# Fitting a helical minibinder to an ArsR family regulator

How can a small protein hold a surface that mixes greasy side chains, exposed backbone and charged groups? Burying nonpolar atoms is generally favorable, but polar atoms stripped of water need new partners. Here that problem is posed by an ArsR family transcriptional regulator from Pseudomonadota, faced by a 65-residue minibinder. All structures and binding outcomes below are computed, not measured in a laboratory.

Target sequence: MNAHTTPDPILDTDAAAAVLAELGNGTRLTIFRLLVHAGPEGLAVGDIQSRLGIPWSTLSHHISRLVRVGLLEQVRDGRTLLCRPRHDTLNAVMGWLTEECNLPFVAEAHAGNGGAWRGQVPPPAE

Starting binder: GRRAAERAFERFVRAVMRKWERVERVVEANGPDDLPDTLAITRRIVEQLLEENREAFIARYLASQ

Predicted complex (target, then binder):
Amino acid sequence: MNAHTTPDPILDTDAAAAVLAELGNGTRLTIFRLLVHAGPEGLAVGDIQSRLGIPWSTLSHHISRLVRVGLLEQVRDGRTLLCRPRHDTLNAVMGWLTEECNLPFVAEAHAGNGGAWRGQVPPPAE
Amino acid sequence: GRRAAERAFERFVRAVMRKWERVERVVEANGPDDLPDTLAITRRIVEQLLEENREAFIARYLASQ
Repeated sequence: MNAHTTPDPILDTDAAAAVLAELGNGTRLTIFRLLVHAGPEGLAVGDIQSRLGIPWSTLSHHISRLVRVGLLEQVRDGRTLLCRPRHDTLNAVMGWLTEECNLPFVAEAHAGNGGAWRGQVPPPAE
Repeated sequence: GRRAAERAFERFVRAVMRKWERVERVVEANGPDDLPDTLAITRRIVEQLLEENREAFIARYLASQ
């Protein structure tokens, strides 16, 4: 009954390492930042390709790696495949990293306040 | 004051980066041939995200005095 996880929970070092290792690539980091900047709707894969100017197979490879670790999701909108960033994944990694540092900020970061990093990448434009 | 809050933030960052070093060991043990670039990039990401939280940390620290 209980689906075990969304891709959000970061429970150990191996999970955190997997996410950060995929972002530790110049092309994938560029893709991720581009999508964060574009907002919650994301971008069509064709728009990403146009901006990066890389072969389709190369882009598809990088996107699939980002999807695999939960940093992106792909959503169909009619015949268009949209890529959207998963802010909760990076937030979970940072929450895990800061969890046991025993400072007031860690507690506040988990409270979900606006204007401060709380394990969130900058929110999409409204 | 603010100077004390900034020193507390620096200690917080050092503690987080110590935990990050455990992650580096896992990536290093299982990483690809371009590992030095991967580690450098991911370290910068973590440091940037922590720095983006500096003012929130300071405000929280000062409120707790």

Each mutant is made from the best design so far and compared with it. Target residues are always marked as such; all others belong to the binder.

## Along binder helix 2

Problem: What does I41T do to predicted binding?

Solution: It is greatly reduced. I41 rests against target loop residues G24 and N25, whereas the mutant cannot be placed reliably. Threonine, smaller and more polar, probably covers this loop poorly.

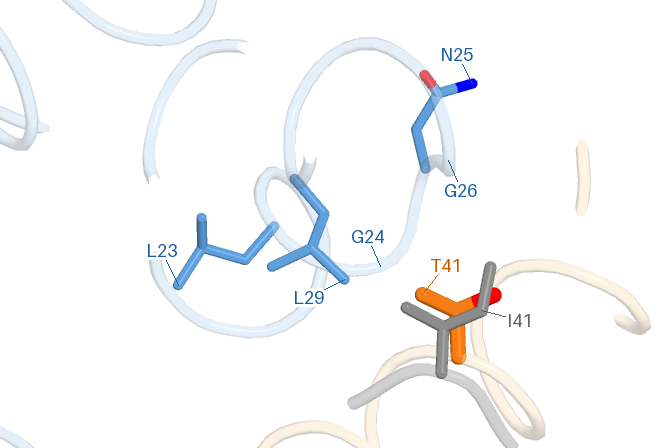
I41T near target G24, N25 and L29, with the old side chain gray, the new one orange and target residues blue. These views use one predicted model apiece and draw its polar contacts as dashes; only those that persist from model to model count as bonds in the text.

Problem: How does I41Y fare together with T42M?

Solution: The pair is far inferior by the score. Originally I41 meets target G24 and N25, and T42 meets target L20; the mutant has no dependable binding arrangement. Crowding is plausible, but neither mutation can be blamed alone.

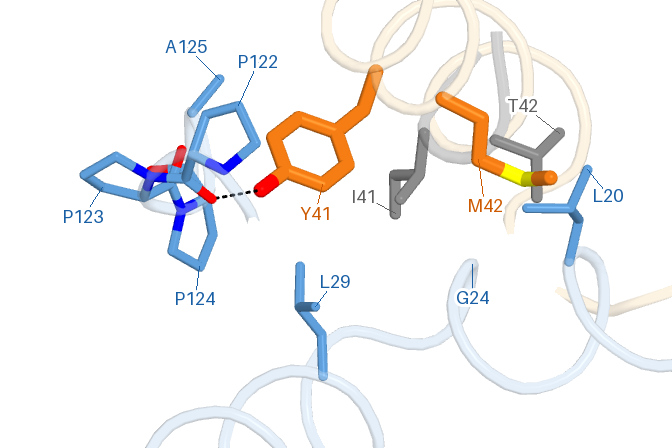
I41Y and T42M near target L20, G24, L29 and P122.

Problem: What follows from L49Y, midway along the helix?

Solution: Predicted binding is improved, and L49Y is carried forward. Leucine touches target L90, M94 and W117; tyrosine keeps target M94 and W117, while V46 loses target L20 and L50 loses target M94. An aromatic ring may suit methionine and tryptophan neighbors, though the contacts alone do not explain the gain.

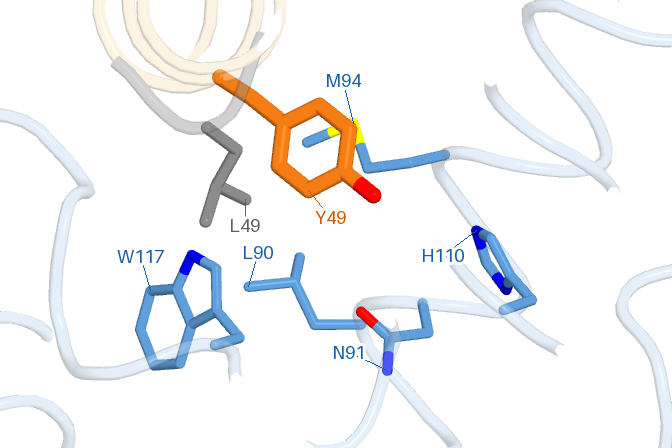
L49Y near target L90, M94, H110 and W117.

Problem: What happens when R60F trades a charge for a ring?

Solution: Predicted binding is essentially unchanged, so R60 stays. A salt bridge with target E108 gives way to packing against target P104 and F105, perhaps an even exchange.

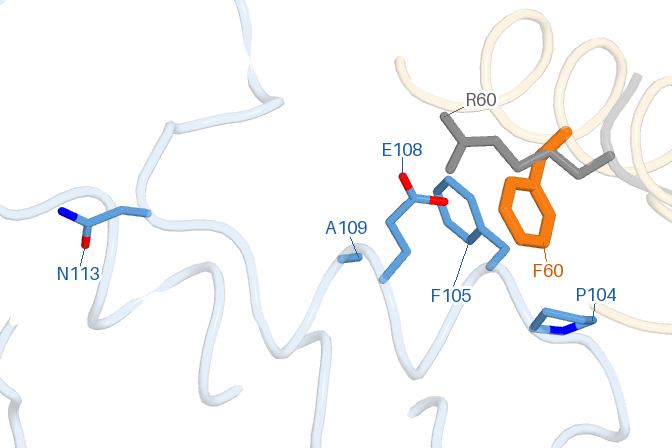
R60F near target P104, F105 and E108.

Problem: Does the hydroxyl added by F57Y matter?

Solution: The mutant is about level by the score, and F57 stays. Either ring lies against target L103 and F105, suggesting that the hydroxyl adds little.

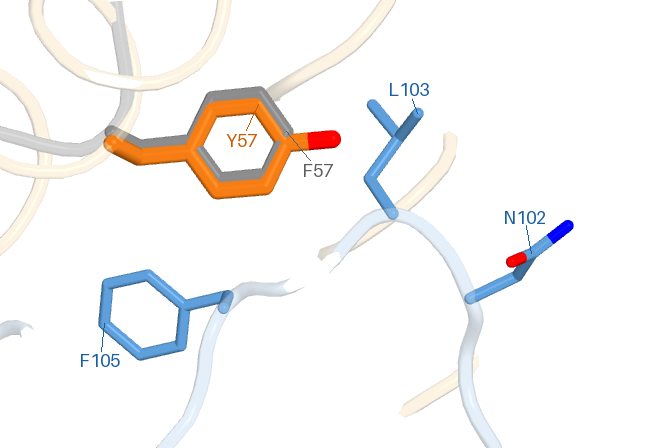
F57Y near target L103 and F105.

## Across the face of both helices

Problem: How does V26L, on helix 1, compare?

Solution: It is inferior by the score. Valine sits against target T13, D14 and A17, but leucine retains only target T13, and nearby V23 loses target T13 and A16. The longer side chain may fit this helix surface less closely.

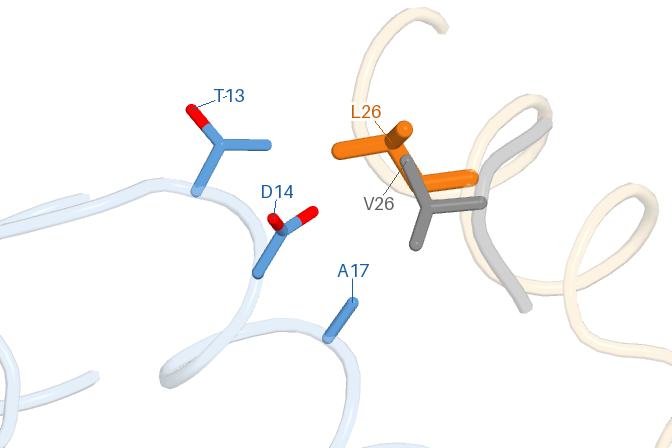
V26L near target T13, D14 and A17.

Problem: What does F12Y do, earlier in helix 1?

Solution: Predicted binding is about unchanged, and F12 stays. Tyrosine preserves the packing against target T98 and C101 and also reaches target L103 and V106. Extra contacts need not mean a better design.

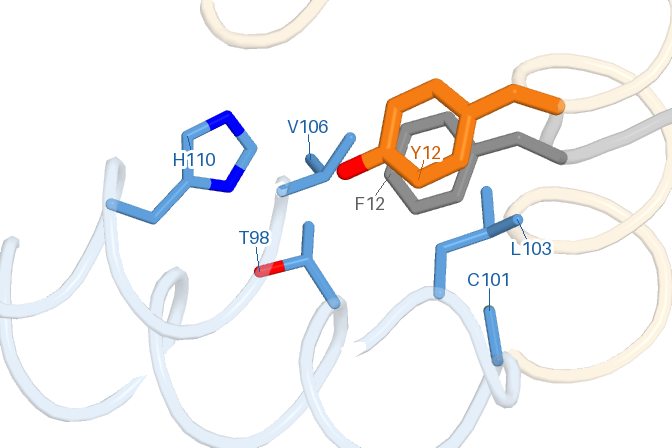
F12Y near target T98, C101, L103 and V106.

Problem: What comes of adding a charge to helix 2 with N53E?

Solution: The mutant is comparable by the score and is not kept. Asparagine touches target F105, while glutamate finds no lasting partner. A new hydrogen bond from E52 to target W117 may compensate.

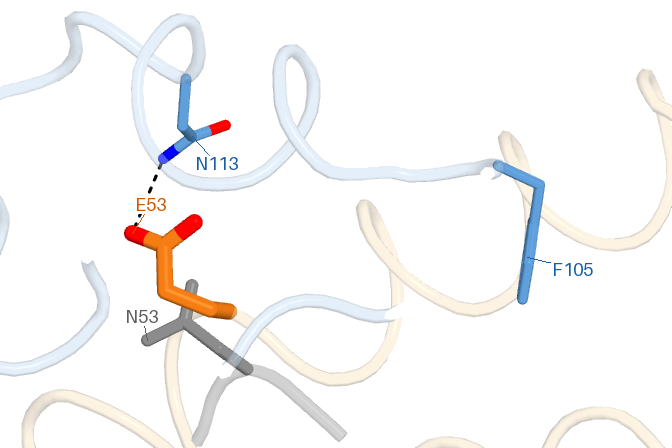
N53E near target F105 and N113.

Problem: How does F12Y fare alongside V46T on helix 2?

Solution: Predicted binding is sharply reduced, and no reliable complex emerges. Beforehand, F12 contacts target T98 and C101, and V46 contacts target M94 and L97. Since F12Y alone is tolerated, suspicion falls on V46T, which would put a hydroxyl against nonpolar side chains.

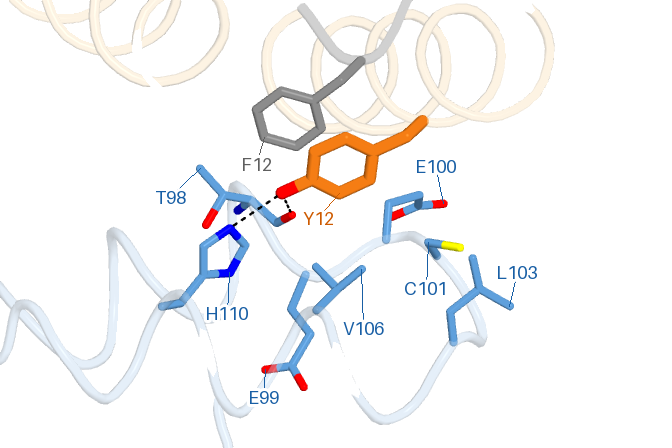
F12Y near target T98, C101 and L103.

Problem: What is the effect of one extra carbon on helix 1, through V27I?

Solution: The mutant is far superior by the score, and V27I joins L49Y. Both side chains touch target A17 and A21, but the binder shifts and Q48 gains a hydrogen bond to target R33. Isoleucine may better fill the space over these small alanines.

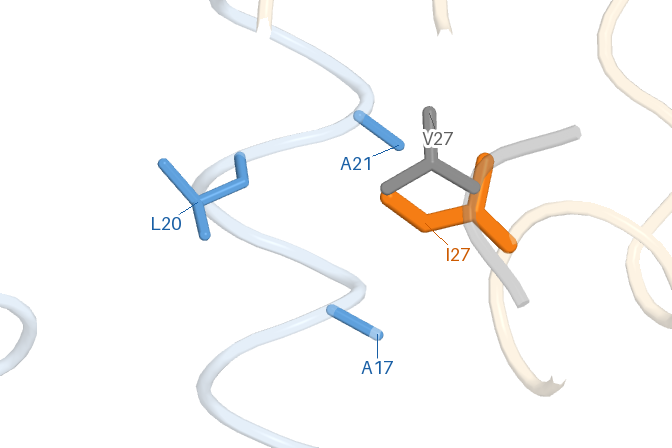
V27I near target A17, L20 and A21.

Problem: With I27 in place, what does V26M do?

Solution: Predicted binding is reduced. Valine now touches only target A17, and methionine adds target T13 and D14, so lost contacts are not the explanation. As with leucine, a longer side chain seems to suit this position poorly.

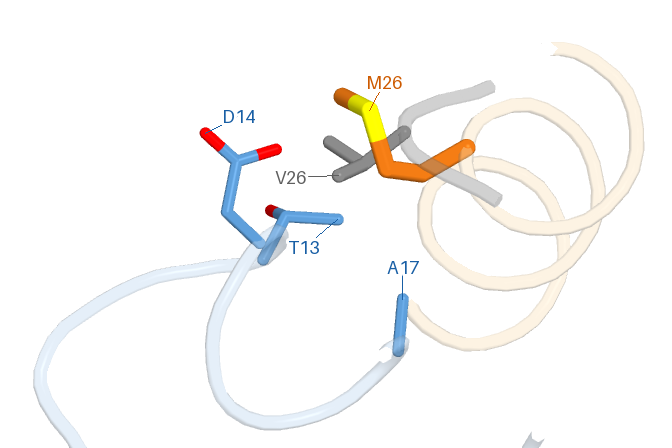
V26M near target T13, D14 and A17.

Problem: How do V16I and T38Y, one on each helix, perform together?

Solution: They are far inferior by the score, leaving the binder's placement uncertain. V16 normally meets target T98 and C101, while T38 lies against target A21 and G24 and hydrogen-bonds to the latter's backbone. Tyrosine may be too large for that close approach, although its effect is not isolated.

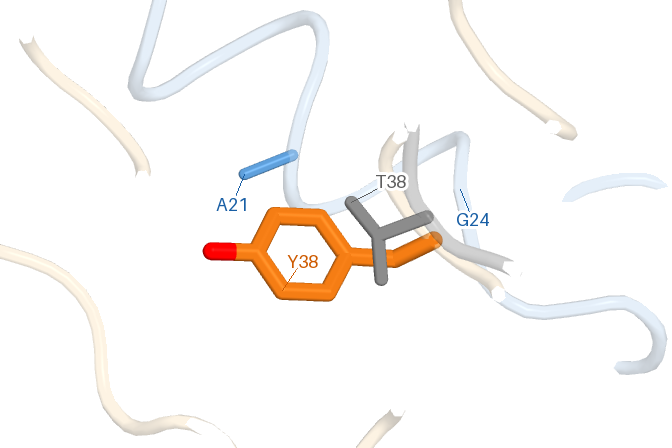
T38Y near target A21 and G24.

## Helix 1, on and off the interface

Problem: What does the charge reversal R22E do?

Solution: Predicted binding is roughly unchanged, and R22 stays. Arginine forms a salt bridge with target E100, whereas glutamate only grazes target T13. This bridge appears dispensable.

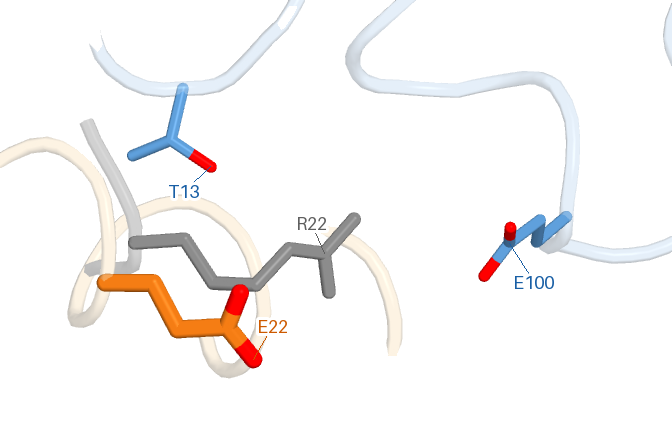
R22E near target T13 and E100.

Problem: How does A4E, near the binder's N terminus, compare?

Solution: It is about equal by the score and is not kept. Neither residue makes lasting contact with the target, which probably explains the indifference.

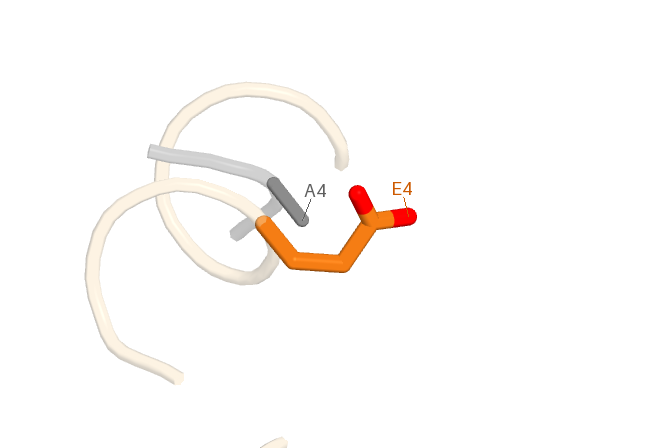
A4E, with no target residue close enough to be drawn.

Problem: What follows from K19N?

Solution: Predicted binding is greatly reduced. Lysine lies along target W96 and L97, hydrogen-bonds to the backbone of target W96 and pairs with target E100. Asparagine offers only a hydrogen bond to the backbone of target L97, and the binder shifts. A short, neutral amide apparently cannot replace a long hydrocarbon stem with a charged tip.

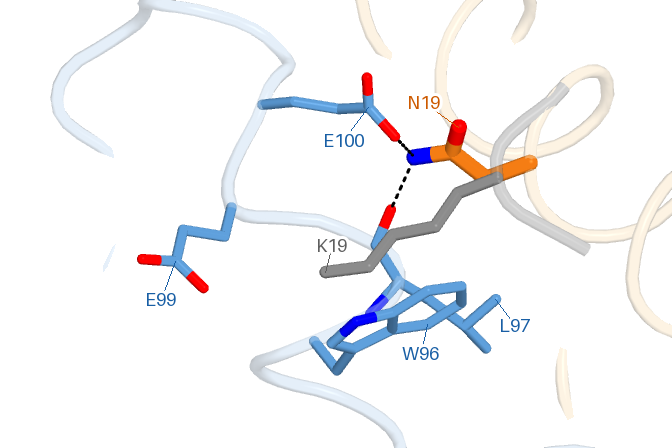
K19N near target W96, L97 and E100.

Problem: What happens when F12W and V16L enlarge side chains a turn apart?

Solution: The mutant is inferior by the score. Position 12 keeps target T98 and C101 but swaps target W117 for target F105. Position 16 keeps target T98 but swaps target C101 for target L97. The added bulk may disturb the fit, through either mutation or both.

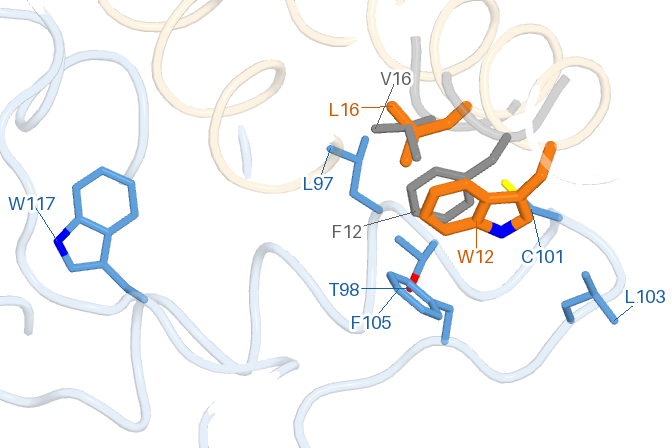
F12W and V16L near target L97, T98, C101 and F105.

Problem: How does V16M fare with R22S?

Solution: Predicted binding is reduced. Methionine, like leucine, leaves target C101 for target L97, while serine loses the bridge to target E100 and only brushes target T13. Because R22E loses that bridge harmlessly, V16M is the likelier cause, though it is not tested alone.

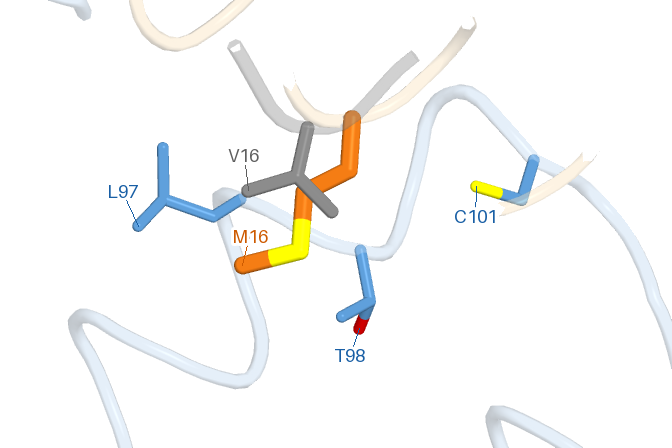
V16M near target L97, T98 and C101.

## Polar positions on helix 2

Problem: What does the nonpolar replacement N53L do?

Solution: Predicted binding is effectively unchanged, and N53 stays. Asparagine has no stable partner in this design. Leucine reaches target F105, but the binder shifts and A15 and V16 lose target C101, so gains and losses may cancel.

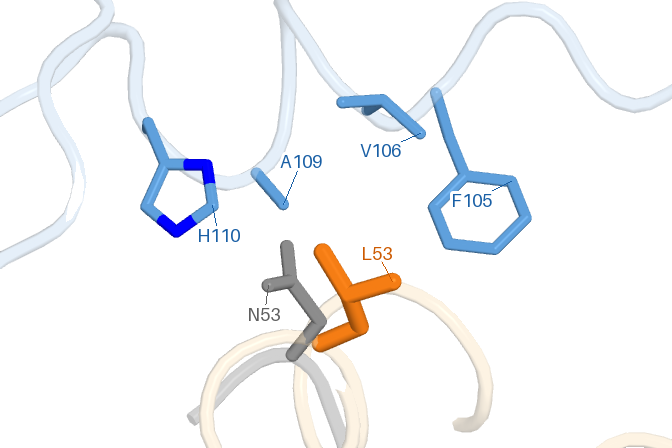
N53L near target F105, V106 and A109, with the old binder laid onto the new pose.

Problem: How do D37E and T42A perform together?

Solution: The pair is superior by the score, and both are kept. Aspartate only skims target G24, whereas the longer glutamate hydrogen-bonds to the backbone of target G26. Alanine maintains threonine's contact with target L20 without a hydroxyl. Either change, or both, could account for the gain.

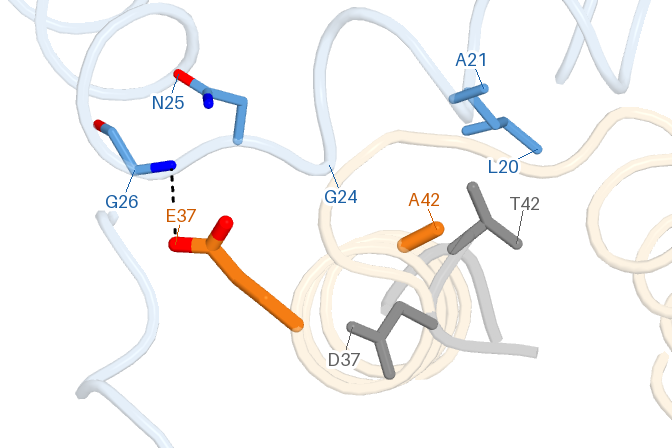
D37E and T42A near target L20, G24 and G26.

## The whole interface

The best design overall carries V27I, D37E, T42A and L49Y, and its predicted binding is greatly improved over the start, with a confidently modelled interface.

Final binder: GRRAAERAFERFVRAVMRKWERVERVIEANGPDDLPETLAIARRIVEQYLEENREAFIARYLASQ

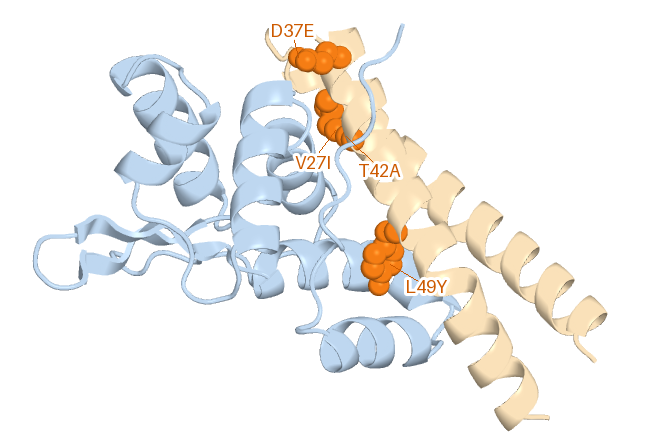
The final complex, with the target pale blue, the binder pale orange and side chains that differ from the start as orange spheres.

The predictions favor a closely fitted, largely nonpolar face. On helix 1, that means isoleucine at 27 over target A17 and A21, compact valines at 26 and probably 16, and an aromatic ring at 12 against target T98 and C101. Lysine at 19 supplies packing, a hydrogen bond and charge around target W96, L97 and E100.

On helix 2, they favor isoleucine at 41 against target G24 and N25, nonpolar valine at 46 against target L97, and tyrosine at 49, which in the final model touches target M94 and hydrogen-bonds to target H110. T38 and E37 bond to the target loop's backbone, with E37 supported only in combination with the small A42.

Positions 4, 22, 53, 57 and 60 tolerate the replacements tried. The predictions argue against lengthening position 26, putting asparagine at 19, or placing threonine at 41 and probably 46. On the less direct evidence of paired mutations, they also discourage added bulk at 16, 38, 41 and 42.